Substitutions in a minibinder against a flavin reductase like protein

The starting design was a 64-residue minibinder set against a flavin reductase like domain-containing protein from Bacillota.

Target sequence: MTFKAVRINILDMNPFTKIGKEWLLITAGTADNCNTMTASWGGLGFLWNRNVATVYIRPQRYTKTFVDATDTFTLSFFGRDFRKELTYLGHTSGRDIDKIAKAGLTPHNFEDTVGFEEAEMVFVMKKLYQAPIDPEKFLDAQIAEHYPEKDYHDMYIAEIVKVYVKEN

Starting binder sequence: DIYSIFDEEELKEAYEIMEELAKDEGYKDAEEYAKALKEKNGIEFEVVKLSDGEEYVFEIKPYN

This is the structural model for those sequences.
Amino acid sequence: MTFKAVRINILDMNPFTKIGKEWLLITAGTADNCNTMTASWGGLGFLWNRNVATVYIRPQRYTKTFVDATDTFTLSFFGRDFRKELTYLGHTSGRDIDKIAKAGLTPHNFEDTVGFEEAEMVFVMKKLYQAPIDPEKFLDAQIAEHYPEKDYHDMYIAEIVKVYVKEN
Amino acid sequence: DIYSIFDEEELKEAYEIMEELAKDEGYKDAEEYAKALKEKNGIEFEVVKLSDGEEYVFEIKPYN
């Protein structure tokens, strides 16, 4: 396992395809006790003079209990060969089974948090702001169609404090 | 709008992955698996009609 810390400014990526098409895993906890979920919604930005990412987690996601219990979490990005694993992890709750082991992924310590050895890139995140999406603030009525069960996401804005990329 | 990002080949690939996962989980096909995911986990699926003559293809979103 060979990850190298890099400056975020050298990354050449399109967030629309990297997030919306290639997806990512949101992971929190420790290597011995962690949970993850697949996400295809999010953002990358510069806010409060920090490099940030935004992630969105519905209240019923088991991963949310892990993310809410710690100051840090990771975003892990993968190559095309892991699409089946990301699909599986996005559809399955780890509440009742060890879905990470079933997907064949290996938890790996990054700083004081956890990501995956199989990732090609890992962002170490530190939470800055968390708030529920407020349906009274929807300015396009079609947005409510994503919430038939009224399970509005919490929005997390987190600082990207380290970027790791897999060497060679 | 998911179709603004994915082309038809990519959507077919996603469907094939769902067929594989359905088999792994003991379901007959992707449609049966998708129904179980909706009933059990509340996961929403979209049905997509492709231009190559298929009557339906559902599009699988990660659990967002």

The binder's first helix laid I17 and L21 against a target helix bearing K84 and T87, with acidic side chains nearby pairing with target lysines and an arginine. Binder M18, L37, I43 and I60 gathered around target H91, and the binder's tail, P62 to N64, reached toward target W23, S40 and W41. All structures were modeled, and every verdict on binding was a prediction drawn from them, not a measurement. Each mutant was compared with the template, the best design up to that point.

The first mutant, I17Y, replaced a first-helix isoleucine that rested on target R83, K84 and T87. The predicted loss was large. The binder could no longer be placed with confidence, perhaps because the site had too little room for an aromatic ring.

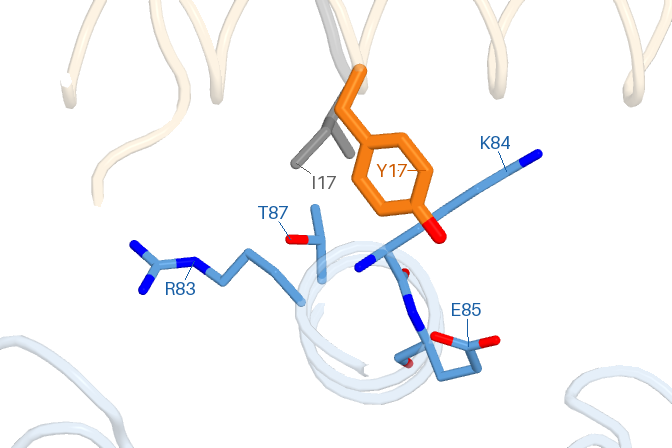
I17Y overlaid on the template's pose near target R83, K84 and T87, with the old side chain gray, the new one orange and target residues blue. Throughout, dashed lines are the polar contacts of just the one model drawn; only those that persist from model to model count as bonds in the text.

L21D/D24N/F45L changed a leucine lying against target K84, T87 and Y88, an aspartate paired with K84, and a strand residue without a steady contact. It scored far below the template. No reliable pose emerged. Putting a charge in a packing site while removing a salt bridge was probably costly, though the strand substitution could also have disturbed the fold.

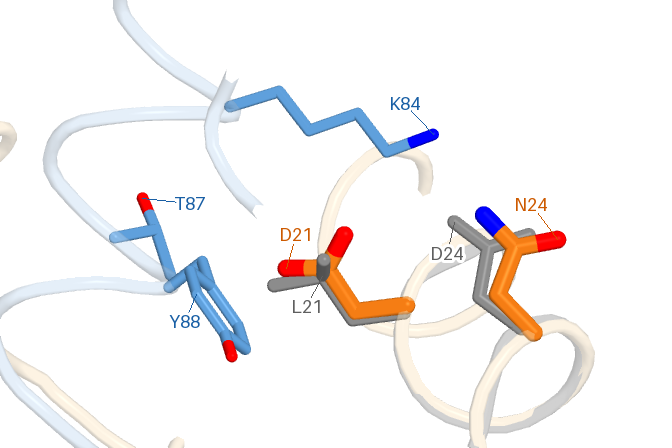
L21D and D24N overlaid on the template's pose beside target K84, T87 and Y88.

F6Y/Y63F altered two loop aromatics: F6 touched target K21, while Y63 met target R61 and G90. Predicted affinity was essentially unchanged. Y6 added a hydrogen bond to target W23, and F63 settled against target W23, T38, A39 and G90, apparently trading one set of contacts for another of similar worth.

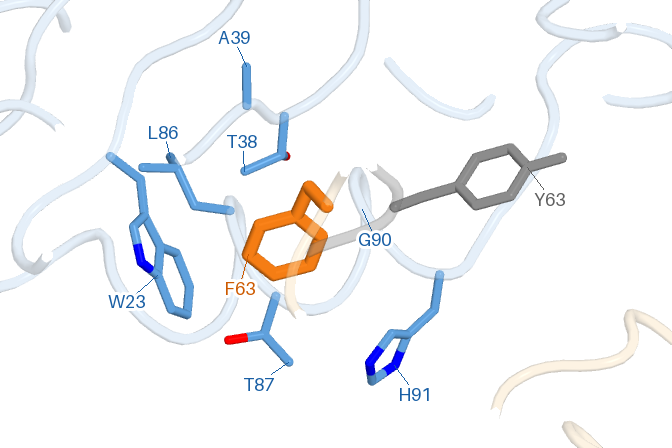
Y63F among target W23, T38, A39 and G90.

E25W replaced the first-helix glutamate that formed a salt bridge with target K102. The mutant was expected to be a weaker binder. Its pose was uncertain, but tryptophan cannot pair with a lysine as a carboxylate does, which may explain the loss.

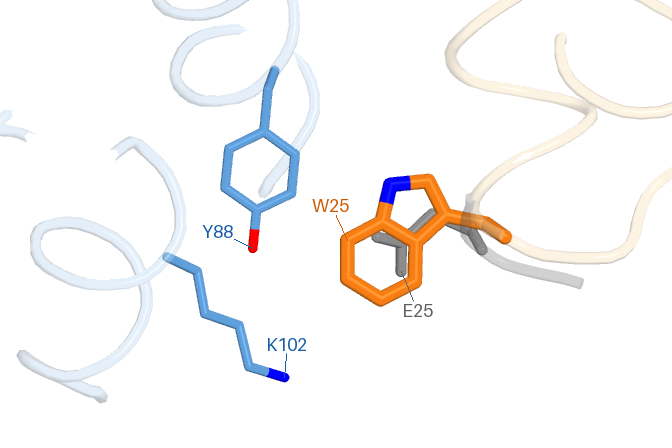
E25W beside target Y88 and K102.

In N41E/P62Y, the original second-helix asparagine hydrogen bonded to the backbone of target H91, and the proline lay on target W23 and T38. The mutant scored level with the template. E41 only grazed the target, while Y62 kept the W23 contact and bonded through its backbone to target S40, possibly offsetting contacts lost by binder Y63 and N64.

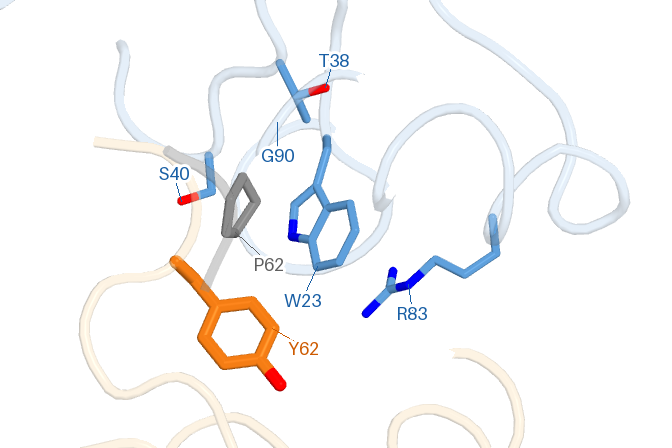
P62Y near target W23, T38 and S40.

E13K/L21V reversed a charge paired with target R80 and shortened the leucine on target K84, T87 and Y88. Predicted affinity decreased sharply, and no dependable pose was found. Charge repulsion, poorer packing or valine's low helix propensity could each have contributed.

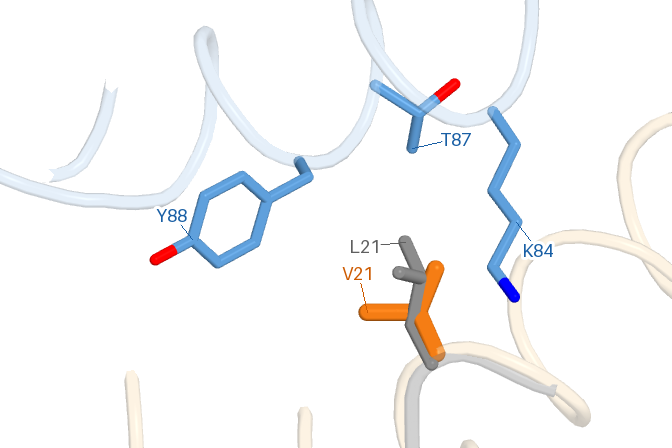
L21V overlaid on the template's pose against target K84, T87 and Y88.

A14Q lengthened a first-helix alanine that had no steady contact with the target. The prediction hardly moved. Q14 reached target R83 and T87 with hydrogen bonds, which may only have repaid the cost of taking polar groups out of water.

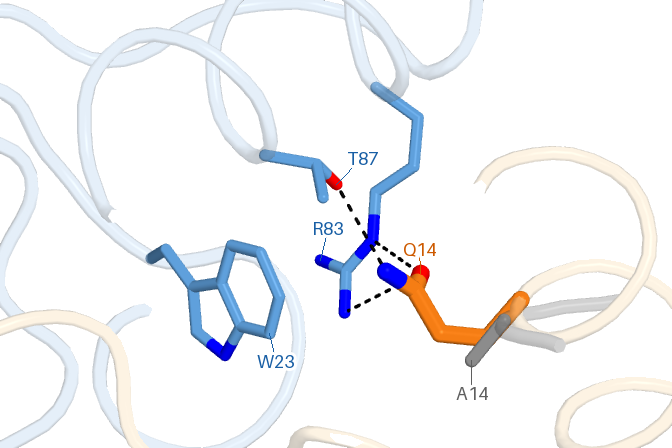
A14Q with target W23, R83 and T87.

F6Y/L21F/Y63F repeated the aromatic exchanges beside target K21, R61 and G90, and also enlarged the leucine facing target K84, T87 and Y88. It scored far below the template and had no trustworthy pose. Since F6Y/Y63F had been neutral, L21F was implicated, probably because its ring did not fit where leucine had.

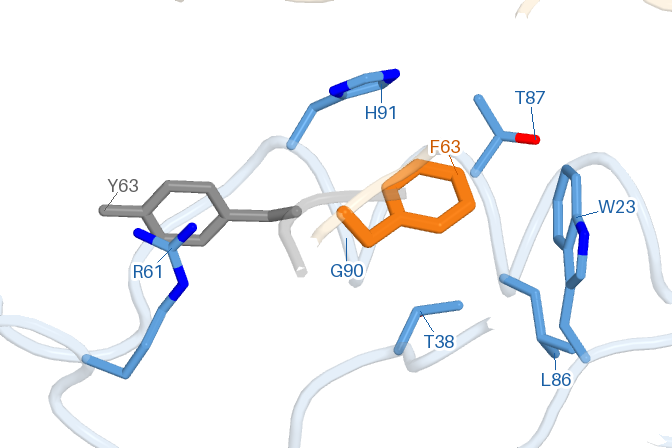
Y63F near target W23, T38, R61 and G90.

I60F/K61A/Y63F changed an isoleucine on target H91, a loop lysine with no steady partner, and the tyrosine on target R61 and G90. There was no clear predicted gain or loss. F60 and A61 made only glancing contact, while F63 lay against target W23, T38, T87 and G90, perhaps compensating for the packing lost at H91.

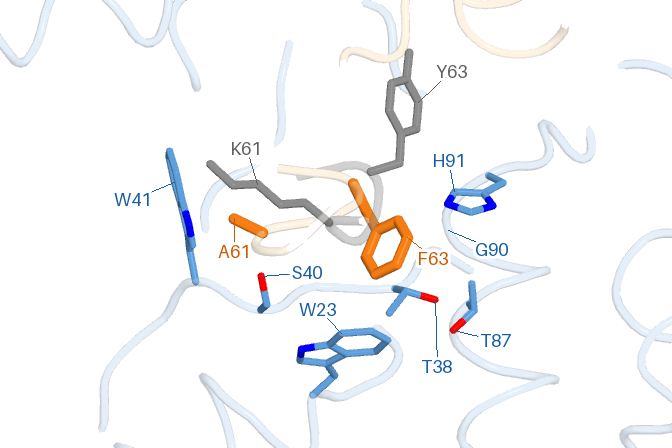
Y63F and K61A with target W23, T38, S40, W41 and G90.

A14Q/N41R/Y63F altered the uncontacted alanine, the asparagine bonded to target H91, and the tyrosine on target R61 and G90. Predicted affinity increased, and this mutant became the template. Q14 bonded to target R83 and T87 and touched W23. R41 kept the bond to the H91 backbone, despite approaching the like charge of target R61. F63 nestled among target W23, T38, A39, T87, G90 and H91, with its backbone bonded to S40. The substitutions may have cooperated, but none could be credited alone.

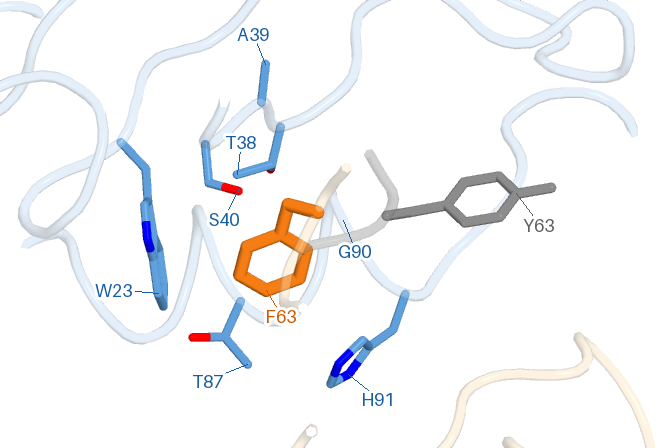
Y63F among target W23, T38, S40, T87 and G90.

E59Q removed the charge from a second-strand glutamate that hydrogen bonded to target H91. It brought a predicted gain and was carried forward. Q59 kept that bond, while the tail shifted: P62 now touched target W41 and the F63 backbone bonded to target R61, although some other contacts lapsed. A neutral amide may have been cheaper to bury than a carboxylate.

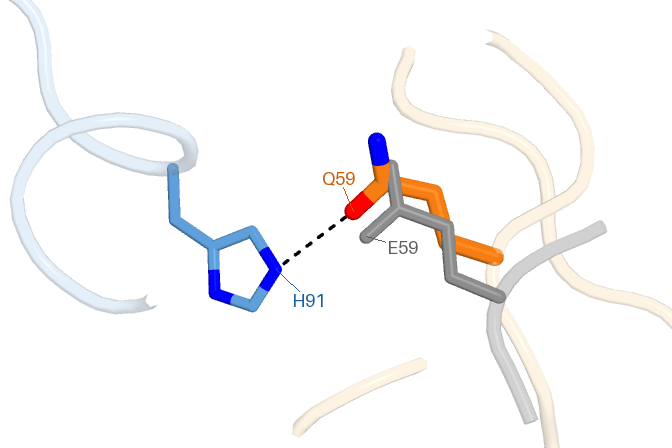
E59Q beside target H91.

F63W enlarged the ring seated among target W23, T38, T87 and G90. The substitution was expected to hurt. Tryptophan lay instead against target R61, H91, T92 and S93, and binder M18 and P62 lost packing contacts, suggesting that the indole was too large for the phenylalanine's site.

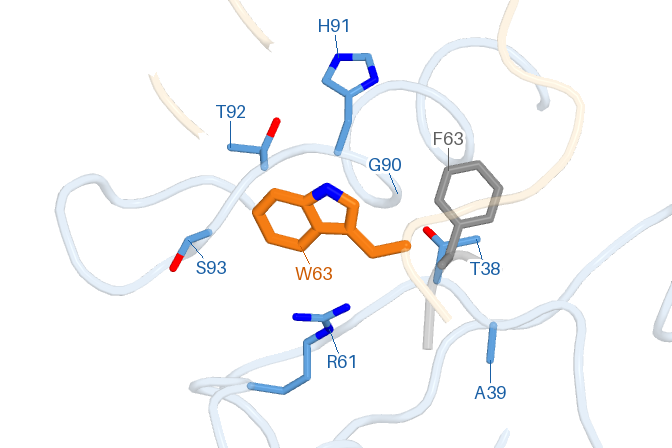
F63W with target R61, G90, H91, T92 and S93.

F6Y/E19K added a hydroxyl to a ring that now touched target K21, W23 and R83, and reversed a first-helix charge with no steady contact. It scored above the template and replaced it. Y6 hydrogen bonded to target W23 and the G20 backbone, and binder Y33 gained a bond to target H91. K19 stayed off the interface, making the hydroxyl the likelier cause, although neither substitution was tested alone and F6Y had earlier been part of a neutral pair.

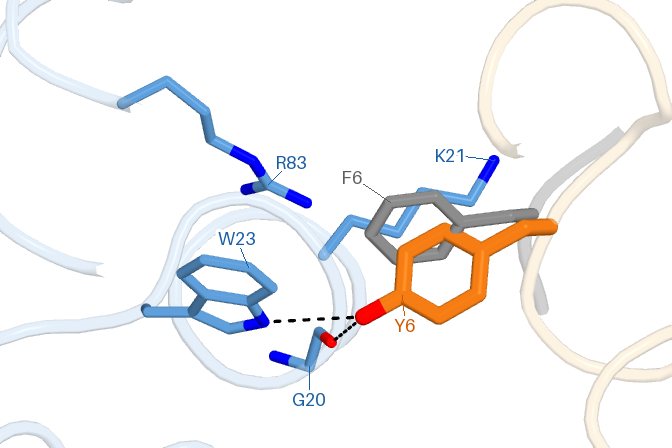
F6Y with target G20, K21, W23 and R83.

Q14L/P62F replaced the glutamine bonded to target R83 and T87 and the proline on target W41. A large predicted loss followed. L14 touched target W23 and R83 but could not supply the hydrogen bonds, F62 moved onto W23, and binder F63 lost backbone bonds to target S40 and R61. Either site could have been responsible.

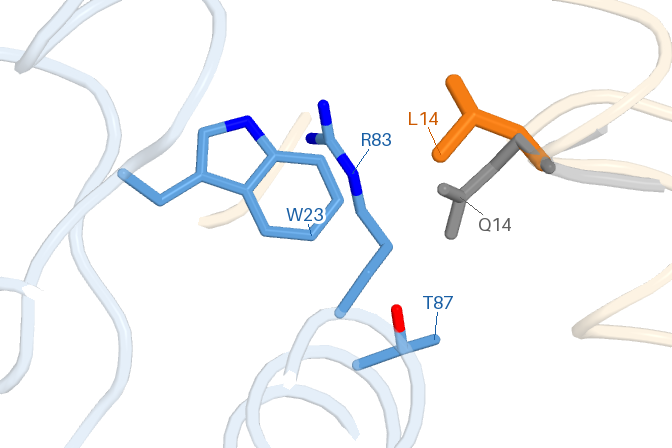
Q14L near target W23, R83 and T87.

Y6F/M18R/F63Y removed the hydroxyl bonded to target G20 and W23, replaced a methionine on target H91, and restored tyrosine at the site lined by target W23, T38, T87 and G90. This was expected to be a much weaker binder. F6 lost its hydrogen bonds, while R18 and Y63 both bonded to H91 and binder Y33 ceased to. The new polar contacts apparently did not make up for the lost bonds and methionine packing.

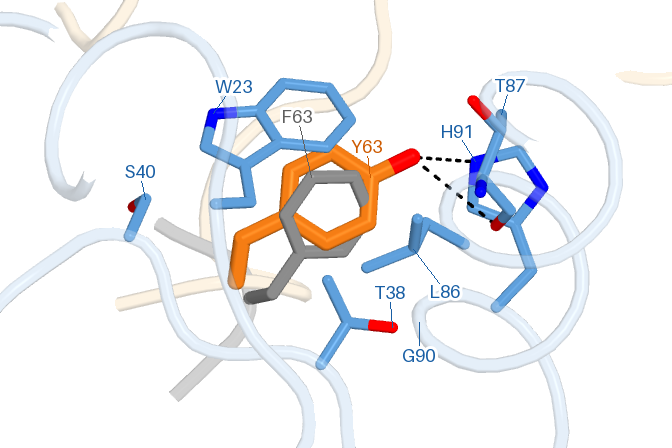
F63Y among target W23, T38, T87, G90 and H91.

V48I/P62Q combined a change at a first-strand valine, which had no steady target contact, with replacement of the proline on target W41. Predicted affinity decreased. I48 remained off the interface, Q62 merely brushed target W23 and S40, and the F63 backbone lost its bond to target R61, hinting at a displaced tail.

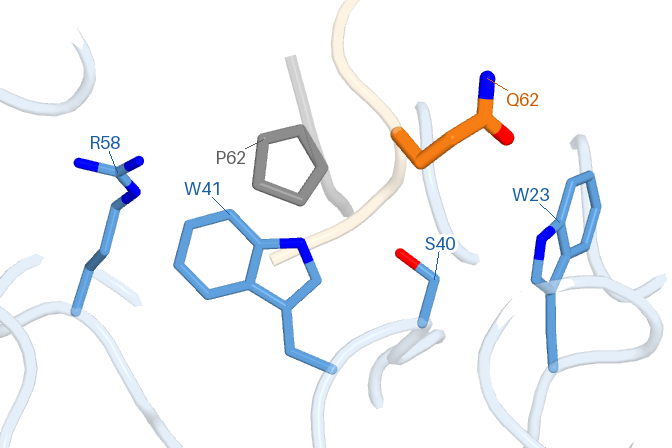
P62Q near target W23, S40, W41 and R58.

P62Q alone changed the same proline on target W41, leaving V48 in place. It too scored below the template, so this substitution sufficed for a predicted loss. The Q62 backbone bonded to target S40, but the W41 contact and the bond from F63 to target R61 were gone. Proline's rigid ring probably suited the tail's present arrangement, which had not yet formed when N41E/P62Y was tolerated.

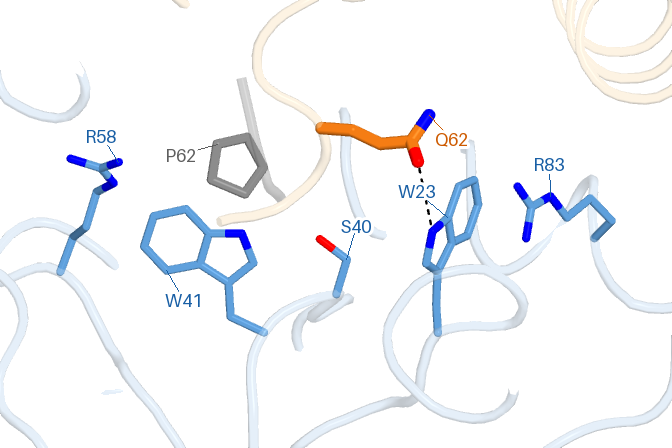
P62Q with target W23, S40, W41, R58 and R83.

E20K/N64L reversed a charge paired with target K84 and replaced the terminal asparagine, which bonded to the backbone of target S40, W41 and Y56. The pair was expected to hurt badly. K20 scarcely reached K84, and L64 lay on W41 with only its backbone making hydrogen bonds. The lost salt bridge and the lost amide bonds were both plausible causes.

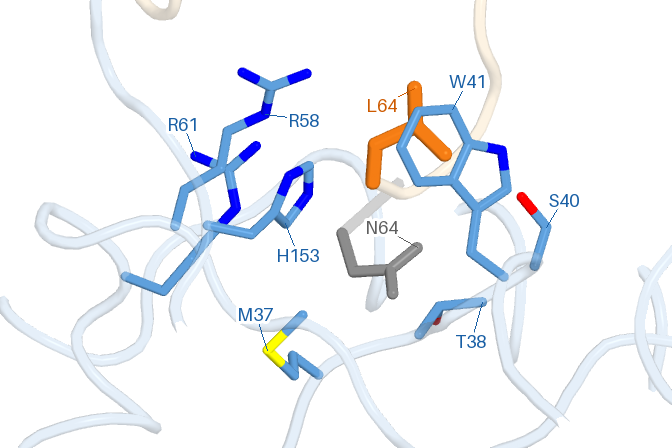
N64L among target S40, W41, R58, R61 and H153.

V57L/P62R changed a second-strand valine without a steady contact and the proline resting on target W41. The result was a predicted loss. L57 gained no contact, R62 only skimmed target R61, and F63 lost a backbone bond to target S40. Removing the proline probably unsettled the tail, and the target's nearby arginines would not favor another positive charge.

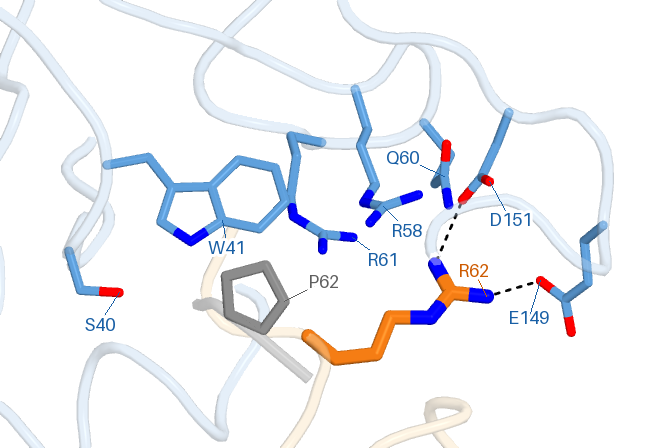
P62R near target S40, W41, R58 and R61.

The best design was therefore the template carrying F6Y/A14Q/E19K/N41R/E59Q/Y63F. Its interface was modeled with confidence, and it was expected to be a far stronger binder than the starting design.

Final binder sequence: DIYSIYDEEELKEQYEIMKELAKDEGYKDAEEYAKALKEKRGIEFEVVKLSDGEEYVFQIKPFN

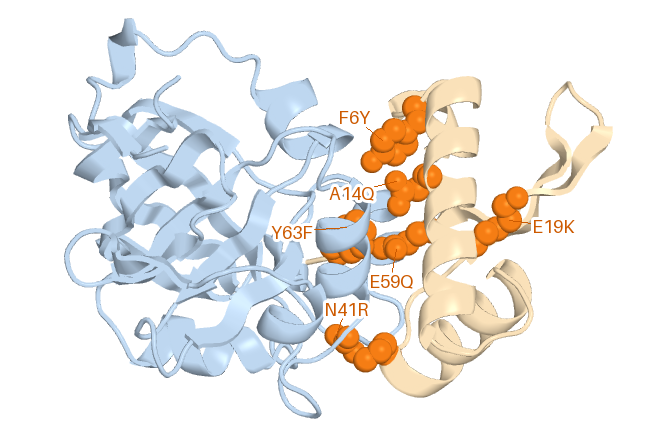
The final complex, with the target pale blue, the binder pale orange and side chains that differ from the start as orange spheres.

Against this target, the predictions favored a binder helix with aliphatic I17 and L21 on the surface around target K84 and T87, supported by acidic residues at 10, 20, 24 and 25 facing target lysines. Around target H91, they favored nonpolar M18, L37 and I43, with glutamine rather than glutamate at 59. Binder Y6, Q14 and R41 supplied hydrogen bonds, although their predicted gains came only in combinations. In the tail, the preferred residues were proline at 62 on target W41, phenylalanine at 63 between target W23 and G90, and asparagine at 64 bonding to the target backbone.

The predictions argued against aromatic rings at binder positions 17 and 21, tryptophan at 25 or 63, and replacing P62 once it lay on target W41. Lysine at 13 or 20, arginine at 18, aspartate or valine at 21, and leucine at 14 or 64 were also suspect, though each appeared only alongside other substitutions.